A lone tryptophan ends the target chain, beyond a basic tail that borders a surface of strands and loops. The protein is archaeal ribonuclease P protein component 1, and its partner here was a helical minibinder of 91 residues. All structures and binding outcomes below were computed, and none was measured in an assay.

Target: MNTIENVLKDELIGLHVEVVASKNKDQIGLKGRVVDETKNMLVIAQNSTEKKVYKAQTSFKFTLKDGQNVLVDGILLLARPEERIKKTIRKTRW

Starting binder: QSPEEEYERAMALHRFQRQMRIIFGSPMAREIFARRAGLFEPGFVAALLENADEWGAGREVEVSEDMLDYFNERSAEIRKIVIEILEAEDQ

Modelled complex:
Amino acid sequence: MNTIENVLKDELIGLHVEVVASKNKDQIGLKGRVVDETKNMLVIAQNSTEKKVYKAQTSFKFTLKDGQNVLVDGILLLARPEERIKKTIRKTRW
Amino acid sequence: QSPEEEYERAMALHRFQRQMRIIFGSPMAREIFARRAGLFEPGFVAALLENADEWGAGREVEVSEDMLDYFNERSAEIRKIVIEILEAEDQ
């Protein structure tokens, strides 16, 4: 089973997430739960504080419900949820 | 509708369904929501509760335009409840 397809197919809201790379250097290392998502942003919460993170300039590490970690380039998250599965990413650095 | 409006509507529906999955996904989550339900119109709360088990199971639940519009209006309050639930899960 392709775990990157599972991330792109499944909803991101609720997943544990870490920002592992970003053009906004202040956001690198941000870690928490995805609590909301818009076209261009993920909303990540930790300690009752939410931060909006721009998808297109950010790489994320998601922890799936089975405990597996998946590295996802945020540009791939800009598509509609239904269409994200059609953008198959066969190769991942993870 | 323009392609951009159609996309935002699909994203809003997707967010709604996934946040409801979290809210109704456990007895603890439902209790947290119940304590906050007074923030919302009673008709909206009643409509959500009609399908609580389907929401919690992650099944597709039919959502009217009025429900989606109201959800979008109240999205900040719903997000705070989702945060409370997810942080309680992590305790």
């Amino acid at each position: 089973m392709n775990t990157i397809e599972n991330v792109l197919k499944d909803e991101l809201i609720g997943l544990h997430v870490e920002v592992v790379a970003s053009k906004n250097k202040d956001q690198i290392g941000l870690k928490g739960r995805v609590v909301d998502e818009t076209k261009n942003m993920l909303v990540i919460a930790q300690n009752s504080t939410e931060k909006k993170v721009y998808k297109a300039q950010t790489s994320f590490k998601f922890t799936l419900k089975d405990g597996q970690n998946v590295l996802v380039d945020g540009i791939l998250l800009l598509a509609r949820p239904e269409e994200r599965i059609k953008k198959t990413i066969r190769k991942t650095r993870w | 509708q323009s392609p951009e409006e159609e996309y935002e509507r699909a994203m809003a529906l997707h967010r709604f369904q996934r946040q409801m999955r979290i809210i109704f996904g456990s007895p603890m989550a439902r209790e947290i929501f119940a304590r906050r339900a007074g923030l919302f119109e009673p008709g909206f709360v009643a409509a959500l509760l009609e399908n609580a088990d389907e929401w919690g199971a992650g099944r597709e639940v039919e959502v009217s335009e009025d429900m989606l519009d109201y959800f979008n209006e109240r999205s900040a309050e719903i997000r705070k409840i989702v945060i409370e639930i997810l942080e309680a899960e992590d305790q």

Binder helix 1 initially lay over target Ile13 and Glu37, while helix 4 crossed the strands bearing Arg33, Val35 and Asp36. Each variant made replacements in the binder and was compared with the reference, the best design up to then.

## Position 79

R79S was predicted to weaken binding sharply. Binder Arg79, on helix 4, had rested on target Val35 and formed salt bridges with Asp36 and Glu50. Serine has neither the reach nor the charge for this, which probably explains why no reliable pose emerged.

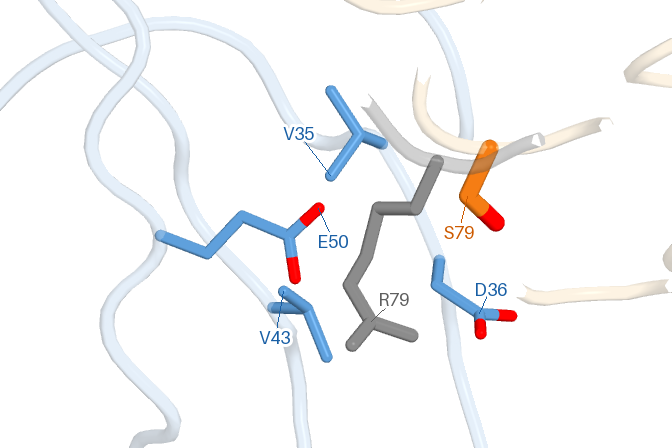
R79S beside target Val35, Asp36 and Glu50, with the old side chain gray, the new one orange and target residues blue. The close-ups each come from a single predicted structure, whose polar contacts are dashed; only those that persist from model to model count as bonds in the text.

## Positions 6, 10 and 89

Predicted binding fell steeply with E6M/A10I/E89K. On helix 1, the new Met6 met target Ile89 and Ile10 found no steady partner. On helix 4, Lys89 gave up the glutamate's salt bridge to target Arg33. That charge reversal was a plausible cause, though it was not isolated and the pose also shifted.

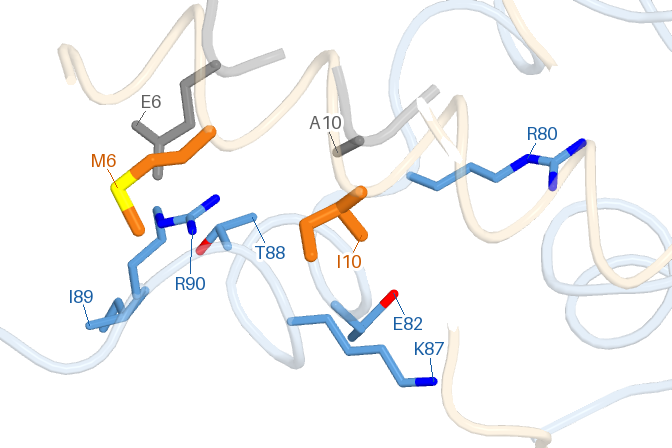
A10I and E6M near target Arg80, Lys87 and Ile89.

## Position 15

R15D was predicted to weaken binding greatly. Binder Arg15, on helix 1, had packed against target Ile13 and Glu37 and paired with Asp36. A short carboxylate would likely be repelled by this acidic patch, and the complex could not be modelled with confidence.

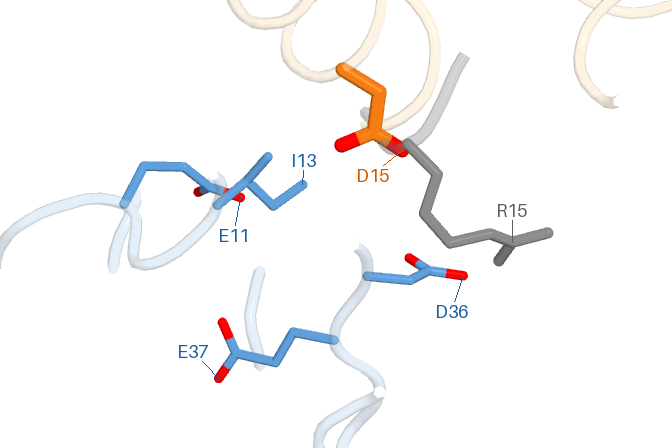
R15D with target Ile13, Asp36 and Glu37.

## Positions 14 and 75

H14N/S75R was predicted to strengthen binding and became the reference. Binder Asn14 only grazed target Arg84, giving up the histidine's hydrogen bond to Glu11 and packing on Pro81. On helix 4, where serine had made no steady contact, Arg75 reached target Asp36 and the Glu37 backbone. This added pairing looked the likelier source of the gain, although the replacements came together.

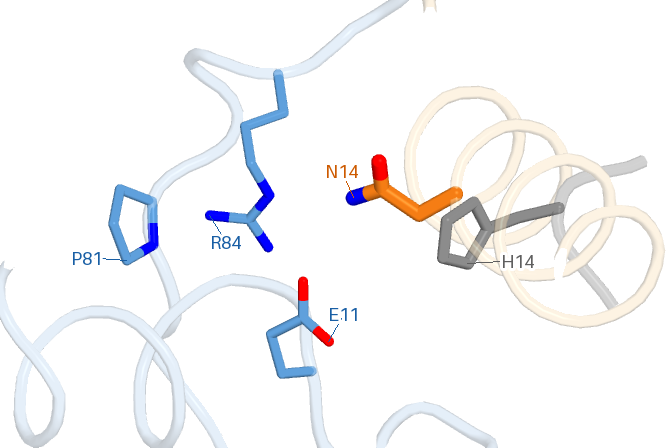
H14N near target Glu11, Pro81 and Arg84.

## Position 44

F44L, on helix 3, was also predicted to strengthen binding and was carried forward. The phenylalanine had packed against target Trp94, whereas leucine had no steady partner. The pose shifted, and binder Gln19 left target Ile13 and Val35. These lost contacts did not explain the gain.

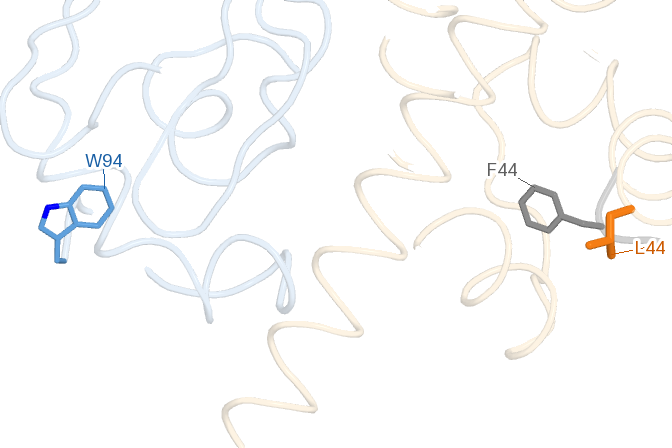
F44L beside target Trp94.

## Positions 44 and 55

With L44Y/W55F, the prediction was for weaker binding. Neither helix 3 position held a steady target contact before or after, so any effect was presumably indirect, perhaps through the binder's own packing.

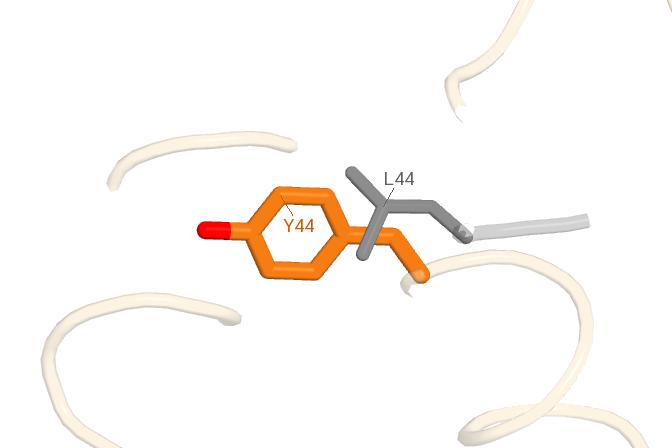
L44Y, with no target residue close enough to draw.

## Positions 12, 21 and 39

A12S/R21Q/L39I was predicted to strengthen binding, giving a new reference. None of the new side chains held the target steadily, but Gln21 removed a positive charge from beside target Lys65. The pose shifted, bringing binder Glu41, Leu44 and Tyr70 against target Trp94. Both the relieved repulsion and the covered indole may have helped, and no single replacement could be credited.

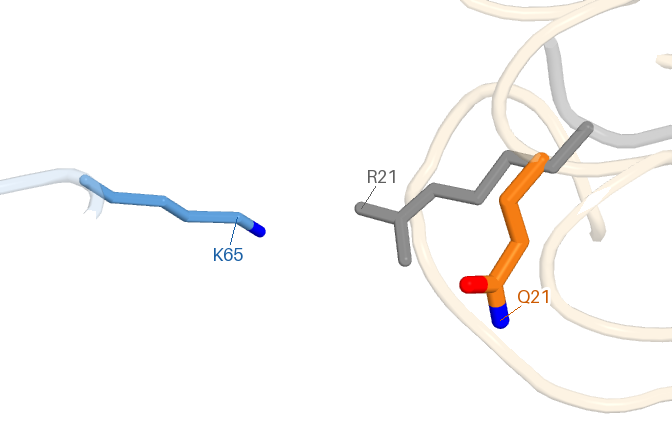
R21Q beside target Lys65.

## Positions 15, 62 and 79

R15D/E62L/R79W was predicted to weaken binding severely. No dependable pose remained. The reference had used loop residue Glu62 to pair with target Arg90, and Arg79 to bridge Asp36 and Glu50, which neither leucine nor tryptophan could do. R15D had already been damaging alone.

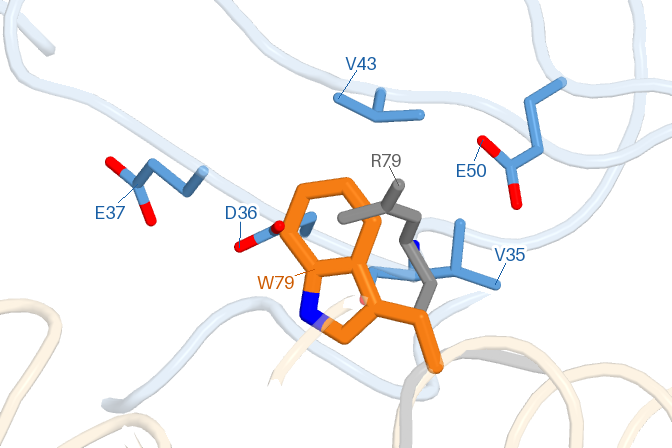
R79W, laid onto the earlier design's pose, with target Val35, Asp36 and Glu50.

## Positions 64, 83 and 86

A large predicted loss of binding followed S64T/I83V/L86E. Binder Ser64 had lain against target Lys91 and Thr92, Ile83 against Val35, Ala45 and Glu50, and Leu86 against Gly14 and Arg33. Shortening one hydrophobic side chain and charging another may have undone the packing of helix 4, but there was no trustworthy pose to inspect.

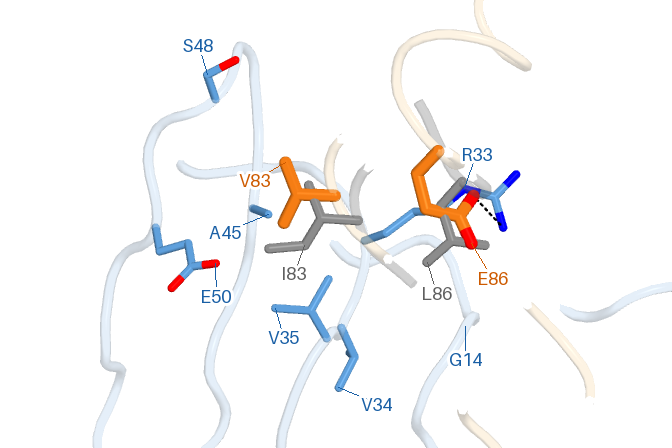
I83V and L86E over target Gly14, Arg33, Val35 and Ala45.

## Positions 7, 18 and 90

Y7V/R18A/D90Q was predicted to weaken binding markedly. Binder position 7 moved from target Ile85 to Arg80. Ala18 still touched target Glu11 and Ile13 but lacked the arginine's hydrogen bond to the Ile13 backbone, and neutral Gln90 lost the salt bridge to Arg33. Packing around Trp94 also thinned, leaving several possible causes.

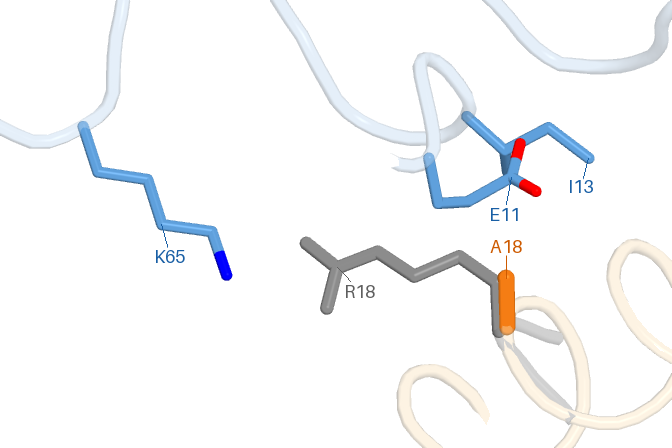
R18A with target Glu11, Ile13 and Lys65.

## Position 75

On its own, R75L was predicted to weaken binding. Leucine merely brushed target Asp36, with no salt bridge or hydrogen bond to the Glu37 backbone. The pose shifted, and binder Glu41 and Leu44 left target Trp94. This supported a role for Arg75 in the earlier gain.

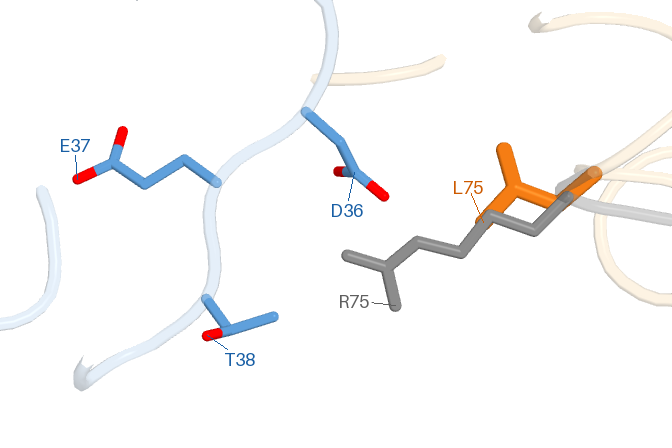
R75L near target Asp36, Glu37 and Thr38.

## Positions 65, 67 and 75

Modelled binding was far weaker for E65A/M67L/R75E, all on helix 4. Binder Ala65 touched target Trp94 but lost the glutamate's salt bridge to Lys91, while Leu67 lost the methionine's contact with Trp94. Glu75 set a negative charge beside target Asp36, and the pose shifted. Repulsion probably compounded the lost contacts.

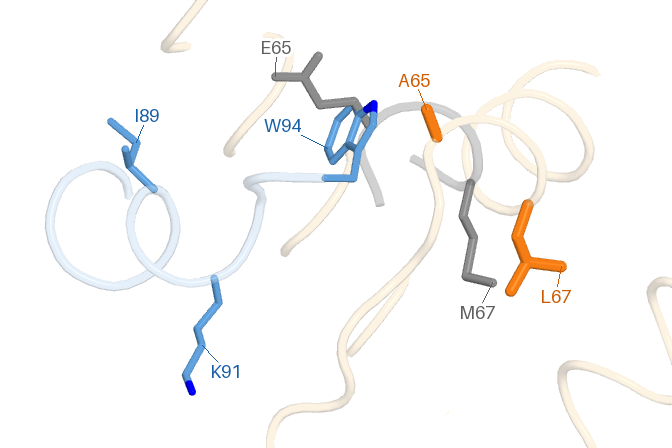
E65A and M67L with target Ile89, Lys91 and Trp94.

## Position 86

L86I was predicted to weaken binding drastically. Isoleucine kept contact with target Arg33 but not Gly14, and binder Glu89 lost its salt bridge to Arg33. As the side chains are isomers, shape seemed to matter: leucine branches farther from the helix and may fit better over the glycine.

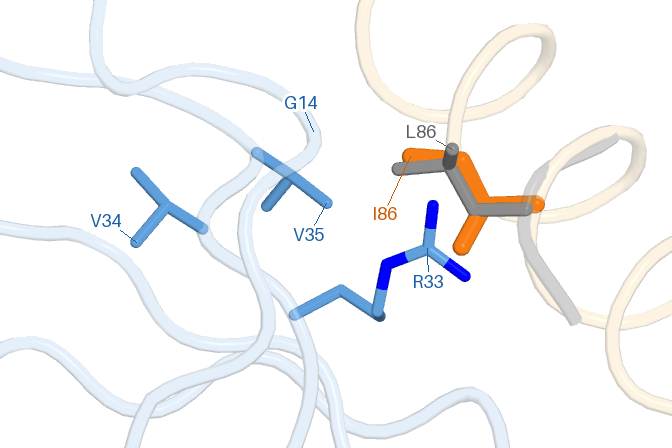
L86I against target Gly14, Arg33 and Val35.

## Positions 18, 60 and 79

R18E/E60Q/R79A brought a steep drop in predicted binding. No convincing pose was found. Binder Glu60 had only skimmed target Lys87, but Glu18 would put an acid near target Glu11, and Ala79 could not bridge Asp36 and Glu50. Given R79S, losing that arginine may have been enough.

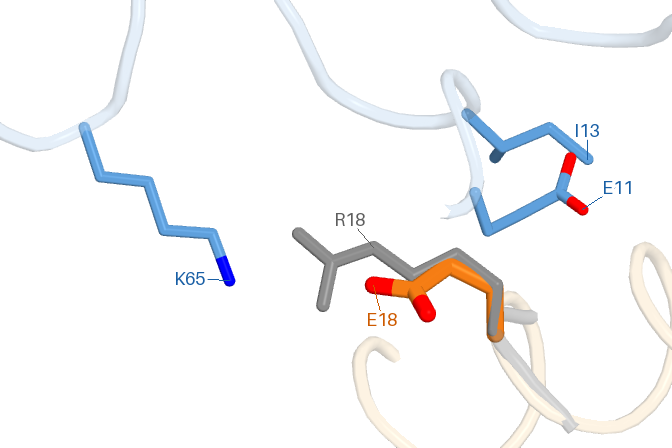
R18E near target Glu11, Ile13 and Lys65.

## Position 66

D66Y, early in helix 4, was predicted to weaken binding. The aspartate had lain against target Trp94, whereas tyrosine packed on Arg93. Binder Glu41 and Tyr70 also left Trp94, suggesting that the bulky ring disturbed the tryptophan's seat.

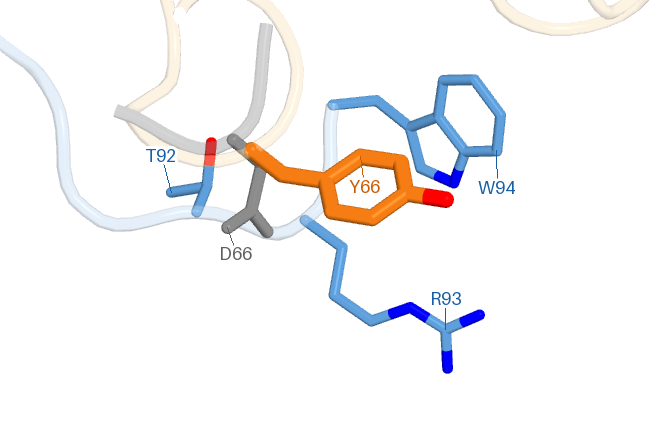
D66Y with target Thr92, Arg93 and Trp94.

## Position 87

Weaker binding was also predicted for E87N. Binder Glu87 had hydrogen-bonded to the backbone of target Asn47 and Ser48 and to the serine side chain. The shorter asparagine kept only Asn47, apparently unable to span the loop, and binder Glu41 and Tyr70 again left Trp94.

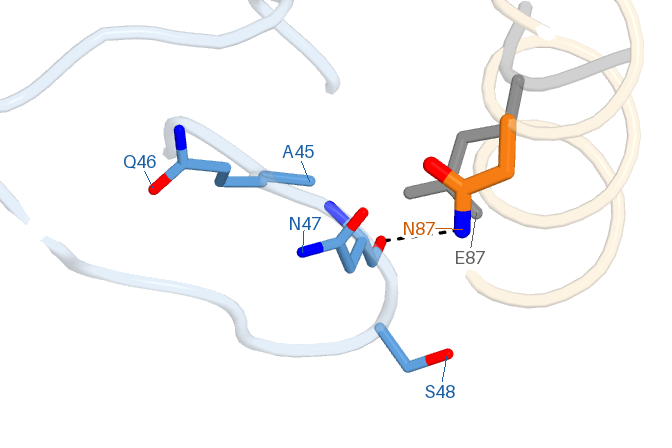
E87N beside target Asn47 and Ser48.

## What the target wants

The best design carried A12S/H14N/R21Q/L39I/F44L/S75R. It was predicted to bind far more strongly than the start, with a confidently modelled interface.

Final binder: QSPEEEYERAMSLNRFQRQMQIIFGSPMAREIFARRAGIFEPGLVAALLENADEWGAGREVEVSEDMLDYFNERRAEIRKIVIEILEAEDQ

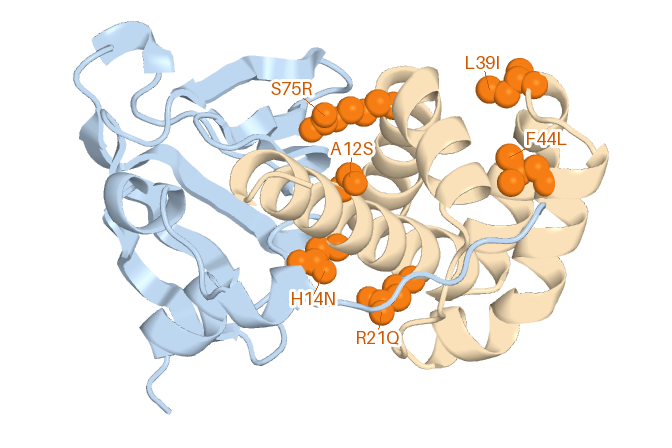
The final complex, with the target pale blue, the binder pale orange and side chains changed from the start as orange spheres.

The predictions favored long, positive side chains at the target's acidic patch: binder Arg79 between Asp36 and Glu50, Arg75 at Asp36, and Arg15 nearby on helix 1. Further along helix 4, they favored leucine at 86 over target Gly14 and a glutamate at 87 long enough to reach Ser48.

Evidence from combined replacements was less direct. It favored keeping binder Ile83 on target Val35, Arg18 at the Ile13 backbone, Glu89 and Asp90 at Arg33, and Glu62 and Glu65 along the basic tail. Target Trp94 appeared best enclosed by binder Glu41, Leu44, Asp66, Met67 and Tyr70, with a neutral residue at 21 near target Lys65.

The predictions argued against acids facing Asp36, removal of Arg79, β-branching at binder position 86 and a bulky ring at 66.